The target was a head-closure protein from an unclassified member of the Caudoviricetes, the tailed phages, and the sequence used may represent only one of its domains. The site lay mainly on strands near its N terminus and on the adjoining loops. The binder was a helical minibinder of 85 residues.

Target sequence: MTCNTNQNIGLEWVAGDTEHFVINRLDPDRVPIDMTGMTATMSLRRKVTDQDAAITMTGEITISEGKIDFTASSTQTRSLAAGRRVAKYVYDCQISDGINVTTLVGGTVTVSLDVTR

Starting binder sequence: SLFERQAERVIAEASRKLNGAGNRFVEIRRSPKLMRRFYRLMDRIGRKLKAFIAEAKARGNTRILAQLSNLWNFRNRLMSLAAQR

Folding the sequences together gives this model.
């Protein structure tokens, strides 16, 4: 049985806005899963086969809350529009302890051009 | 075992439904009707996962418990995103 397949969530971001994506890692009793010493990374690519990510973000981990906060700056989200009204990206979020890498979630990010530029 | 077969069916169904909601999340957020259906779905999945998690714990079935807990966290991610403005 294949379990722990990639979990998918679609996101909508606005070019030029600062965007946040928060992942909580809690057990069923709402106790934080220990992420001490771990590194979290979120990458966006136009296609999964692209060699280079369009942007890569390092997650800010709050261990006591079991929380990972990914922030895309206004400059990064503006660059993702790439001169289009709507630009679509694939993404995933990974966590690493230096030995093992786990994909926590993935999906698409749809970036819409903002009104104010 | 019978429990494992039942749990694996629940895991497969929850995975399909959660990913379906996740893949359409932008569309769902824009529609009050779809949001109401989304919350009903999350509630039904949550009750089912909770029941099977309790049984997996009671049986000491760590493999099934891990799979159910993964889906519980996925459901909670969707719920948290739904609550954002």
């Amino acid at each position: 049985m294949t379990c722990n397949t990639n979990q998918n969530i679609g996101l909508e971001w606005v070019a030029g806005d600062t965007e946040h994506f928060v992942i909580n890692r809690l057990d069923p009793d709402r106790v934080p899963i220990d992420m001490t010493g771990m590194t979290a990374t979120m990458s966006l690519r136009r296609k999964v086969t692209d060699q280079d990510a369009a942007i890569t973000m390092t997650g800010e981990i709050t261990i006591s809350e079991g929380k990972i906060d990914f922030t895309a700056s206004s400059t990064q989200t503006r660059s993702l529009a790439a001169g289009r009204r709507v630009a679509k990206y694939v993404y995933d979020c990974q966590i690493s302890d230096g030995i093992n890498v786990t994909t926590l979630v993935g999906g698409t990010v749809t970036v819409s051009l903002d009104v104010t530029r | 075992s019978l429990f494992e077969r039942q749990a694996e069916r629940v895991i497969a169904e929850a995975s399909r439904k959660l990913n379906g909601a996740g893949n359409r999340f932008v569309e769902i957020r824009r529609s009050p009707k779809l949001m109401r259906r989304f919350y009903r779905l999350m509630d039904r999945i949550g009750r089912k996962l909770k029941a099977f998690i309790a049984e997996a714990k009671a049986r000491g079935n760590t493999r099934i418990l891990a799979q159910l807990s993964n889906l519980w966290n996925f459901r909670n991610r969707l719920m948290s995103l739904a609550a954002q403005r």

All structures and effects on binding were computed by prediction, and none was measured. In the starting model, the binder's first helix lay along the target segment from Asn8 to Glu12, its second helix reached target Pro28 and Asp29, and its third ran past target Gln7, Ile9, Phe21, Ile23 and Leu26. Each variant was made from, and compared with, the best binder up to that point, termed the parent sequence.

Carrying Arg59→Ser, the binder formed a predicted interaction with the target that roughly matched that of the parent sequence. Neither residue at this second-helix position made a lasting contact with the target, which probably explains why the charge was dispensable. The edit was not retained.

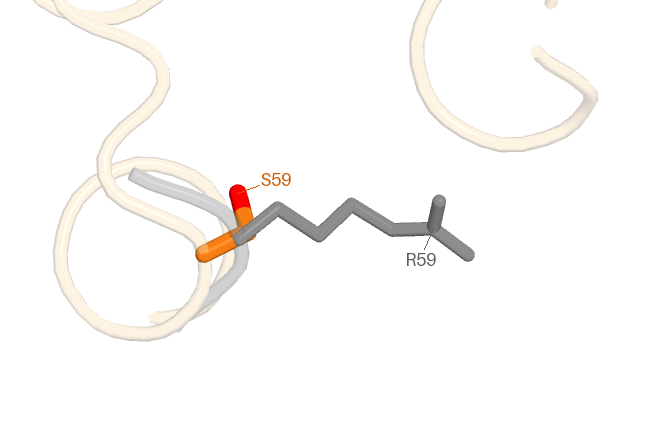
Close-up of Arg59→Ser, with the old side chain in gray and the new one in orange; target residues, blue in these views, are too distant to be drawn here. The close-ups each come from a single predicted structure, whose polar contacts are dashed; a bond that most other predictions lack is treated as absent in the text.

When Gly22→Asp was applied, predicted binding weakened greatly. Gly22, in the first helix, had formed a backbone-to-backbone hydrogen bond with target Gly10, whereas the variant could not be placed reliably on the target. Glycine lets two main chains approach closely, and there was probably no room for a side chain.

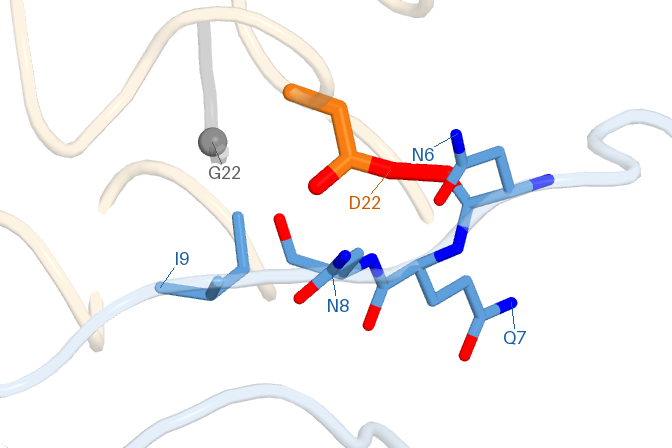
Gly22→Asp, shown with target Asn6, Gln7, Asn8 and Ile9.

For Phe25→Leu, predicted binding deteriorated. The aromatic ring, also on the first helix, had rested against target Ile9, while leucine only grazed Ile9 and Gly10. Binder Trp72 also lost its contact with target Pro28. The smaller side chain apparently lacked the reach to cover Ile9.

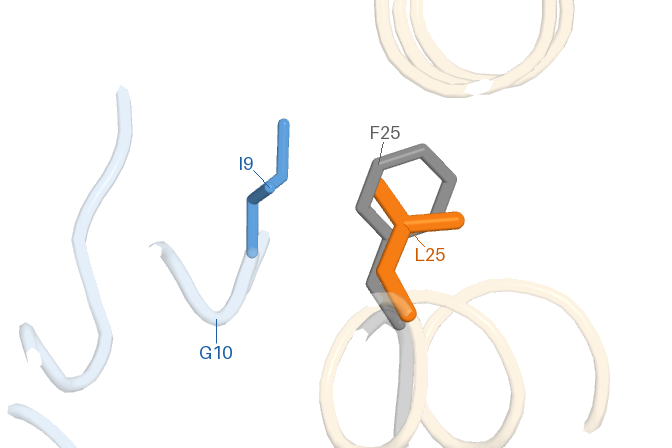
Phe25→Leu beside target Ile9 and Gly10.

Asn73→Leu was predicted to be favorable for binding. This third-helix position gave up a hydrogen bond to the backbone of target Leu26 and instead lay against target Arg25, whose long aliphatic stem can suit a nonpolar neighbor. Binder Trp72 took over the bond to Leu26 and met target Asp27, and binder Lys50 reached target Pro28. These gains seemed to outweigh losses elsewhere, including the salt bridge from binder Lys57 to target Asp29. The variant became the parent sequence.

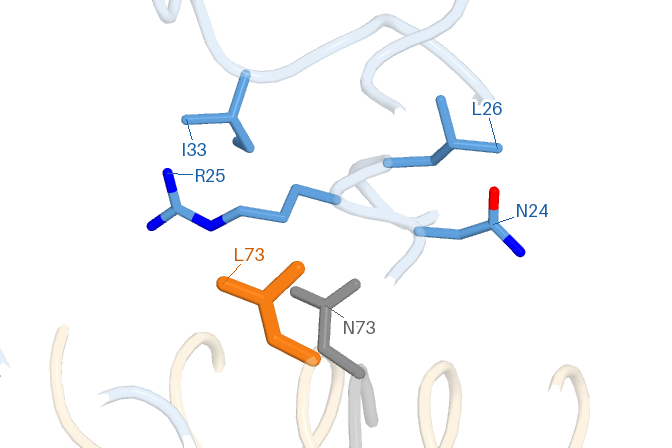
Asn73→Leu with target Asn24, Arg25, Leu26 and Ile33.

With Asn70→Leu + Leu78→Pro, the predicted interaction was far weaker than that of the parent sequence. In the third helix, Asn70 had hydrogen-bonded to target Gln7 and Leu78 had touched target Ile9, but the variant had no dependable binding arrangement. Leucine has no side-chain hydrogen-bonding groups and proline tends to break helices, so either edit could have contributed.

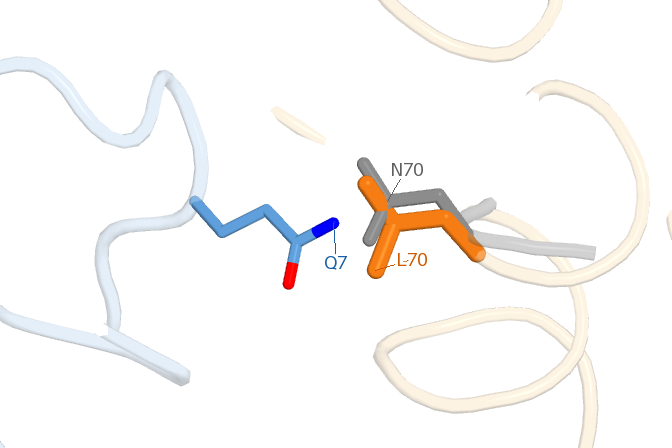
Asn70→Leu near target Gln7, with the variant superposed on the earlier design's pose.

On introducing Val26→Ile, binding was expected to persist essentially unchanged. Valine in the first helix had contacted target Leu11 and Glu12, and isoleucine kept both while extending to Gly10. The position seemed to accept either branched nonpolar residue, and valine was kept.

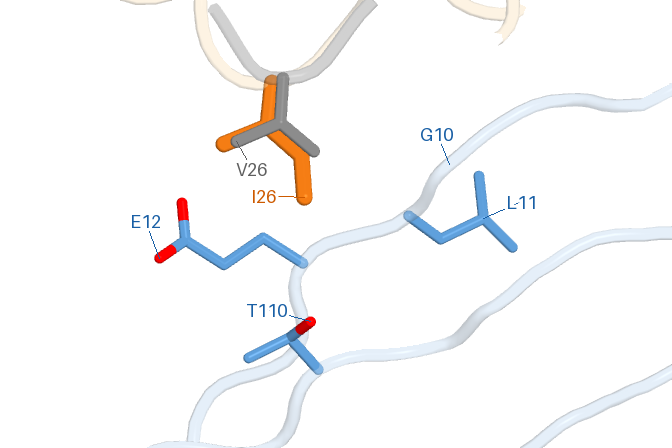
Val26→Ile with target Gly10, Leu11, Glu12 and Thr110.

The prediction for Arg29→Lys + Asn76→Glu was that binding improved. Binder position 29, in the first helix, had no persistent target contact before or after. In the third helix, Asn76 had hydrogen-bonded to the backbone of target Leu26, whereas glutamate formed a salt bridge with target Arg30. Binder Leu81 also regained a contact with target Ile9. The new charge pair was a plausible cause, although neither edit was tested alone. Both were carried forward.

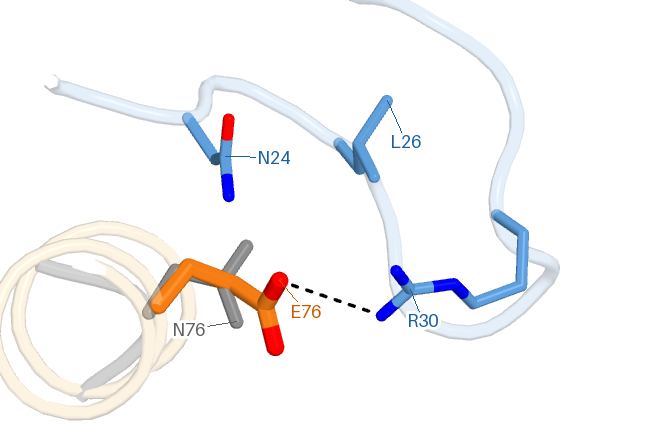
Asn76→Glu with target Asn24, Leu26 and Arg30.

Leu78→Met was approximately neutral for predicted binding. Both side chains lay against target Ile9 from the third helix, and binder Phe74 gained a contact with target Asn8. A flexible nonpolar residue of similar size apparently served as well as leucine, which remained in place.

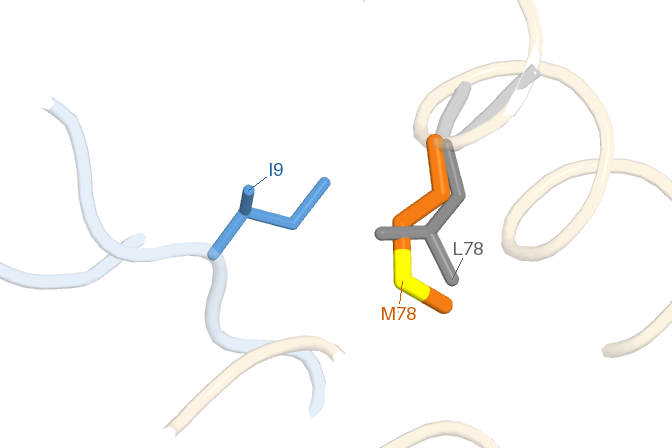
Leu78→Met next to target Ile9.

A binder carrying Phe74→Leu + Glu76→Ala was predicted to interact far more weakly than the parent sequence. Phe74, in the third helix, had covered target Gln7 and Ile9, and Glu76 had paired with target Arg30. No trustworthy model of the complex emerged. An aromatic surface and a charge were removed together, so their contributions could not be separated.

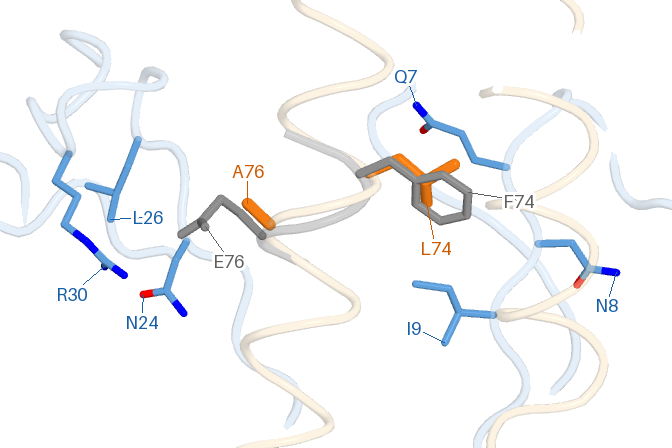
Phe74→Leu + Glu76→Ala with target Gln7, Asn8, Ile9, Asn24, Leu26 and Arg30.

When Lys50→Met + Gln84→Arg was applied, modelled binding weakened sharply. Lys50 in the second helix had touched target Pro28, which methionine did not hold. Gln84, in the C-terminal loop, had hydrogen-bonded to the backbone of target His20 and Val22, while arginine kept only a packing contact with Val22. Binder Arg77 also parted from target Val105. An amide can both donate and accept hydrogen bonds along a strand, which arginine cannot, but the loss could not be assigned to one edit.

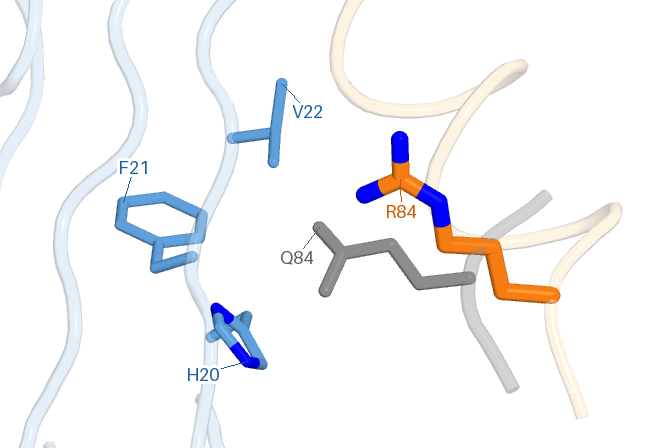
Gln84→Arg with target His20, Phe21 and Val22.

In the case of Leu73→Gln + Arg85→Tyr, predicted binding declined. Leu73 had by then been nestled against target Arg25 and Ile33, and the more polar glutamine only brushed these and Leu26. Tyrosine at the binder's C terminus made no lasting contact in place of the salt bridge from Arg85 to target Glu19. Binder Phe25 and Leu81 both left target Ile9, and a new salt bridge from binder Lys29 to target Glu12 evidently did not compensate. Either edit may have been responsible.

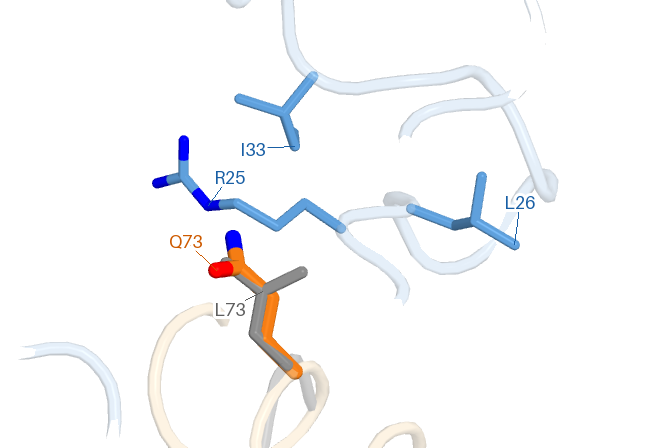
Leu73→Gln with target Arg25, Leu26 and Ile33.

Asn23→Phe + Phe74→Leu was computed to be strongly unfavorable for binding. Asn23 in the first helix had only skimmed target Asn8, whereas Phe74 had lain over target Gln7 and Ile9. The variant's placement was uncertain. Both variants containing Leu74 had now behaved this way, casting suspicion on the missing ring, though each carried a second edit.

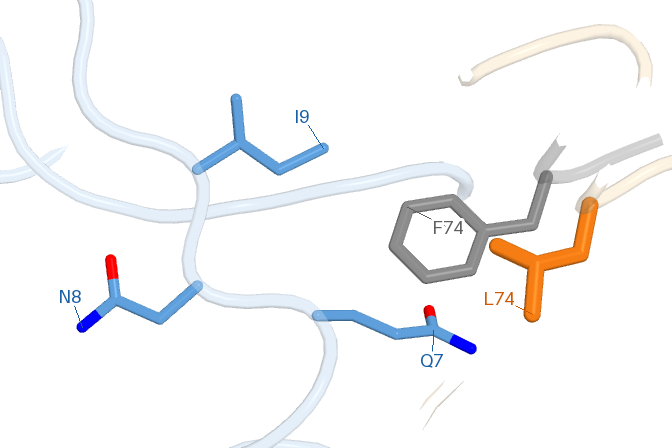
Phe74→Leu with target Gln7, Asn8 and Ile9.

Bearing Leu73→Val, the binder formed a much weaker predicted interaction than the parent sequence. Valine still touched target Arg25 but no longer reached Ile33. Binder Gln84 lost its hydrogen bonds to the backbone of target His20 and Val22, and binder Arg77 its contact with target Leu104. Nonpolar character alone thus seemed insufficient; valine is shorter than leucine and less suited to a helix.

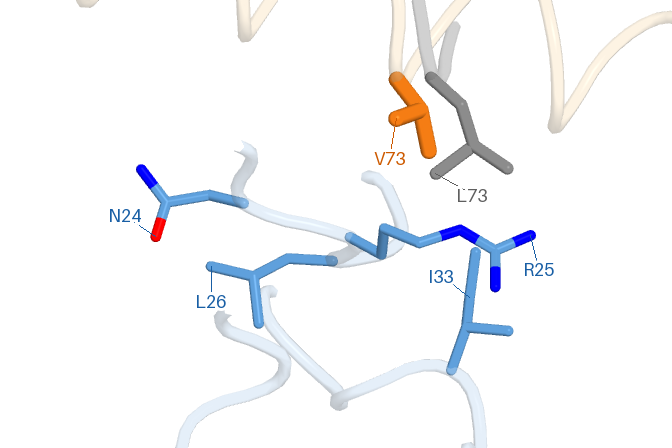
Leu73→Val with target Asn24, Arg25, Leu26 and Ile33.

Once Arg77→Ile was made, binding was expected to strengthen greatly. This third-helix arginine had hydrogen-bonded to target Gln7 and the backbone of target Leu104, but it lay among nonpolar target residues (Ile23, Leu104 and Val105) and close to the like charge of target Arg25. Isoleucine fitted against target Ile9, Ile23 and Val105. Filling this hydrophobic patch and removing the repulsion probably outweighed the lost hydrogen bonds, which included one from binder Gln84 to target His20. The variant became the parent sequence.

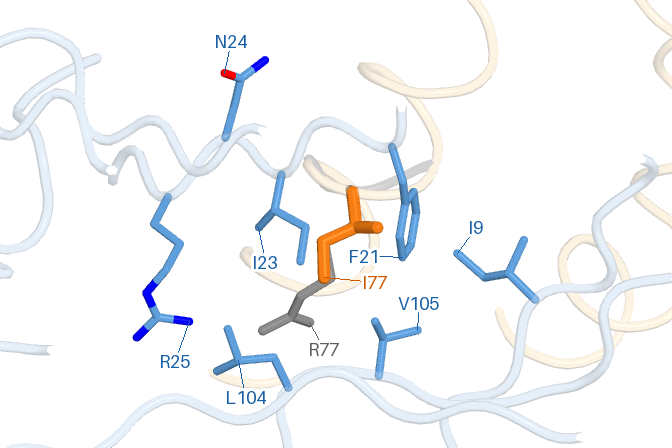
Arg77→Ile with target Ile9, Phe21, Ile23, Asn24, Arg25, Leu104 and Val105.

For Leu73→Gly + Ile77→Leu, predicted binding deteriorated severely. Leucine at position 77 preserved the contacts of isoleucine and added target Phe21, whereas glycine at position 73 lost hold of target Arg25 and Ile33. Glycine, which also destabilizes helices, was the likelier cause given the earlier valine result, but Leu77 was not tested alone.

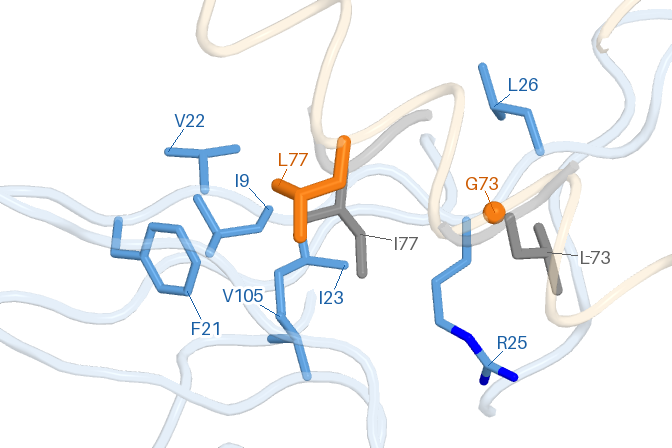
Leu73→Gly + Ile77→Leu with target Ile9, Phe21, Val22, Ile23, Arg25, Leu26 and Val105.

Phe74→Met was unfavorable for predicted binding. Methionine retained the contact with target Gln7 but not that with Ile9. The backbone hydrogen bond between binder Gly22 and target Gly10 disappeared, as did the bond from binder Asn70 to target Gln7. A flexible chain seemed a poor substitute for the broad, rigid ring.

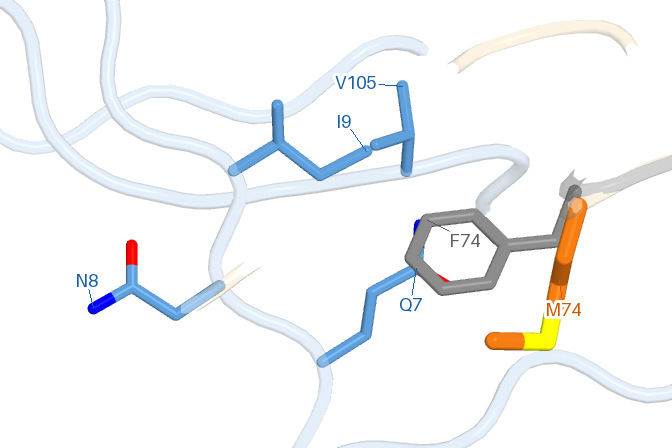
Phe74→Met with target Gln7, Asn8, Ile9 and Val105.

With Phe74→Val, the modelled interaction was weaker than that of the parent sequence. Valine likewise touched target Gln7 without reaching Ile9, and binder Phe25 and Leu81 also withdrew from Ile9. Hydrogen bonding to Gln7 shifted from binder Asn70 to Ser15 and Asn19. These polar contacts apparently could not make up for the reduced cover over Ile9.

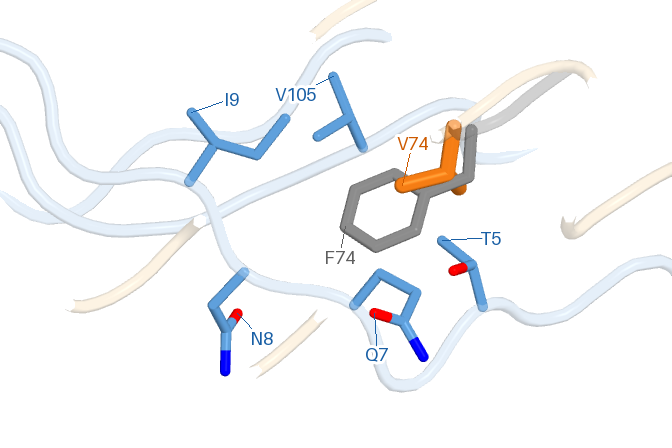
Phe74→Val with target Thr5, Gln7, Asn8, Ile9 and Val105.

When Leu71→Gly was applied, predicted binding stayed about level. Leucine in the third helix had made only a glancing contact with target Gln7, and glycine made no lasting one. Binder Ser80 gained a contact with target Asn24, while binder Asn70 lost its hydrogen bond to Gln7, suggesting that this bond was not essential. The edit was not carried forward.

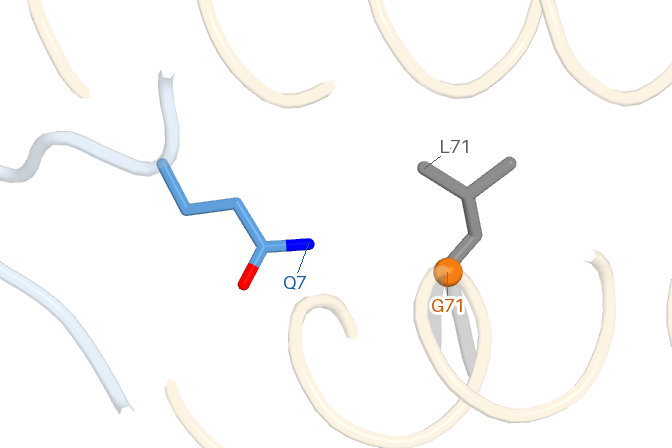
Leu71→Gly near target Gln7.

The outcome for Gly22→Met was a steep fall in predicted binding. Methionine contacted target Gln7, Asn8 and Ile9, but the backbone hydrogen bond to target Gly10 was gone. Binder Phe25 lost target Ile9, and binder Val26 lost target Leu11. Since a nonpolar side chain had now fared badly, as had a charged one, bulk at this position probably kept the first helix from seating against the strand.

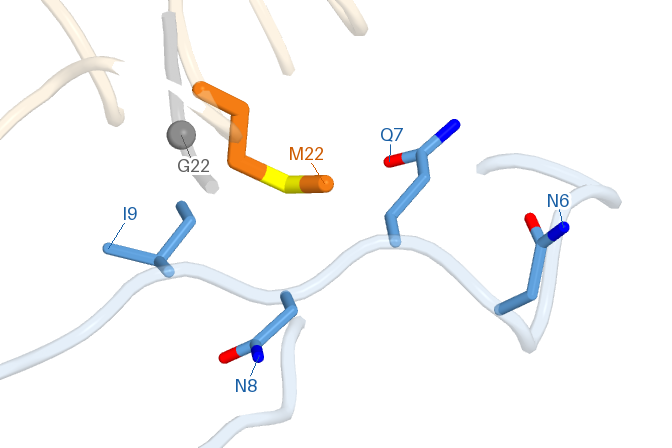
Gly22→Met with target Asn6, Gln7, Asn8 and Ile9.

The best design overall carried Arg29→Lys + Asn73→Leu + Asn76→Glu + Arg77→Ile. It was predicted to bind far better than the starting design, and its interface was modelled with confidence.

Final binder sequence: SLFERQAERVIAEASRKLNGAGNRFVEIKRSPKLMRRFYRLMDRIGRKLKAFIAEAKARGNTRILAQLSNLWLFREILMSLAAQR

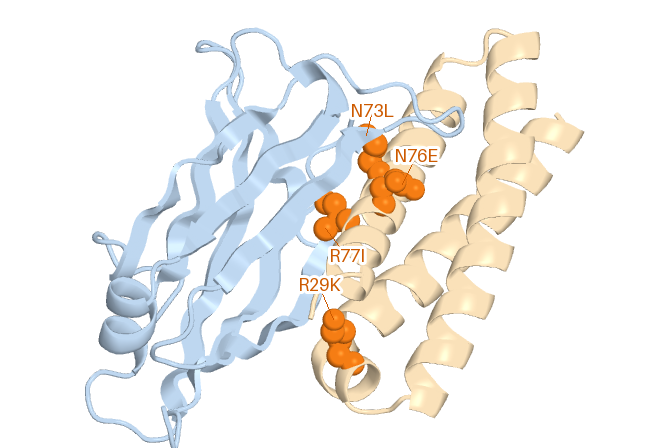
The whole final complex, with the target in pale blue, the binder in pale orange and the side chains that differ from the start as orange spheres.

Overall, the predictions favored a nonpolar center built around target Ile9, Ile23 and Val105. At binder position 77, isoleucine suited this patch far better than arginine, with its positive charge near target Arg25. Phenylalanine was preferred at binder positions 25 and 74 to cover target Ile9, supported by Leu81 and by leucine or methionine at position 78. Position 73 favored leucine, long enough to span target Arg25 and Ile33, and position 22 favored glycine, allowing backbone contact with target Gly10.

Around this center, the favored design placed binder Trp72 and Lys50 against target Pro28, binder Val26 against target Leu11, and binder Gln84 against target Val22. It also paired binder Glu76 with target Arg30 and binder Arg30 with target Glu12, although the value of these salt bridges was not isolated. Binder positions 59 and 71 appeared tolerant. The predictions argued against adding a side chain at position 22, replacing either ring over target Ile9 with an aliphatic residue, using a short or polar residue at position 73, or directing a positive charge into the hydrophobic patch.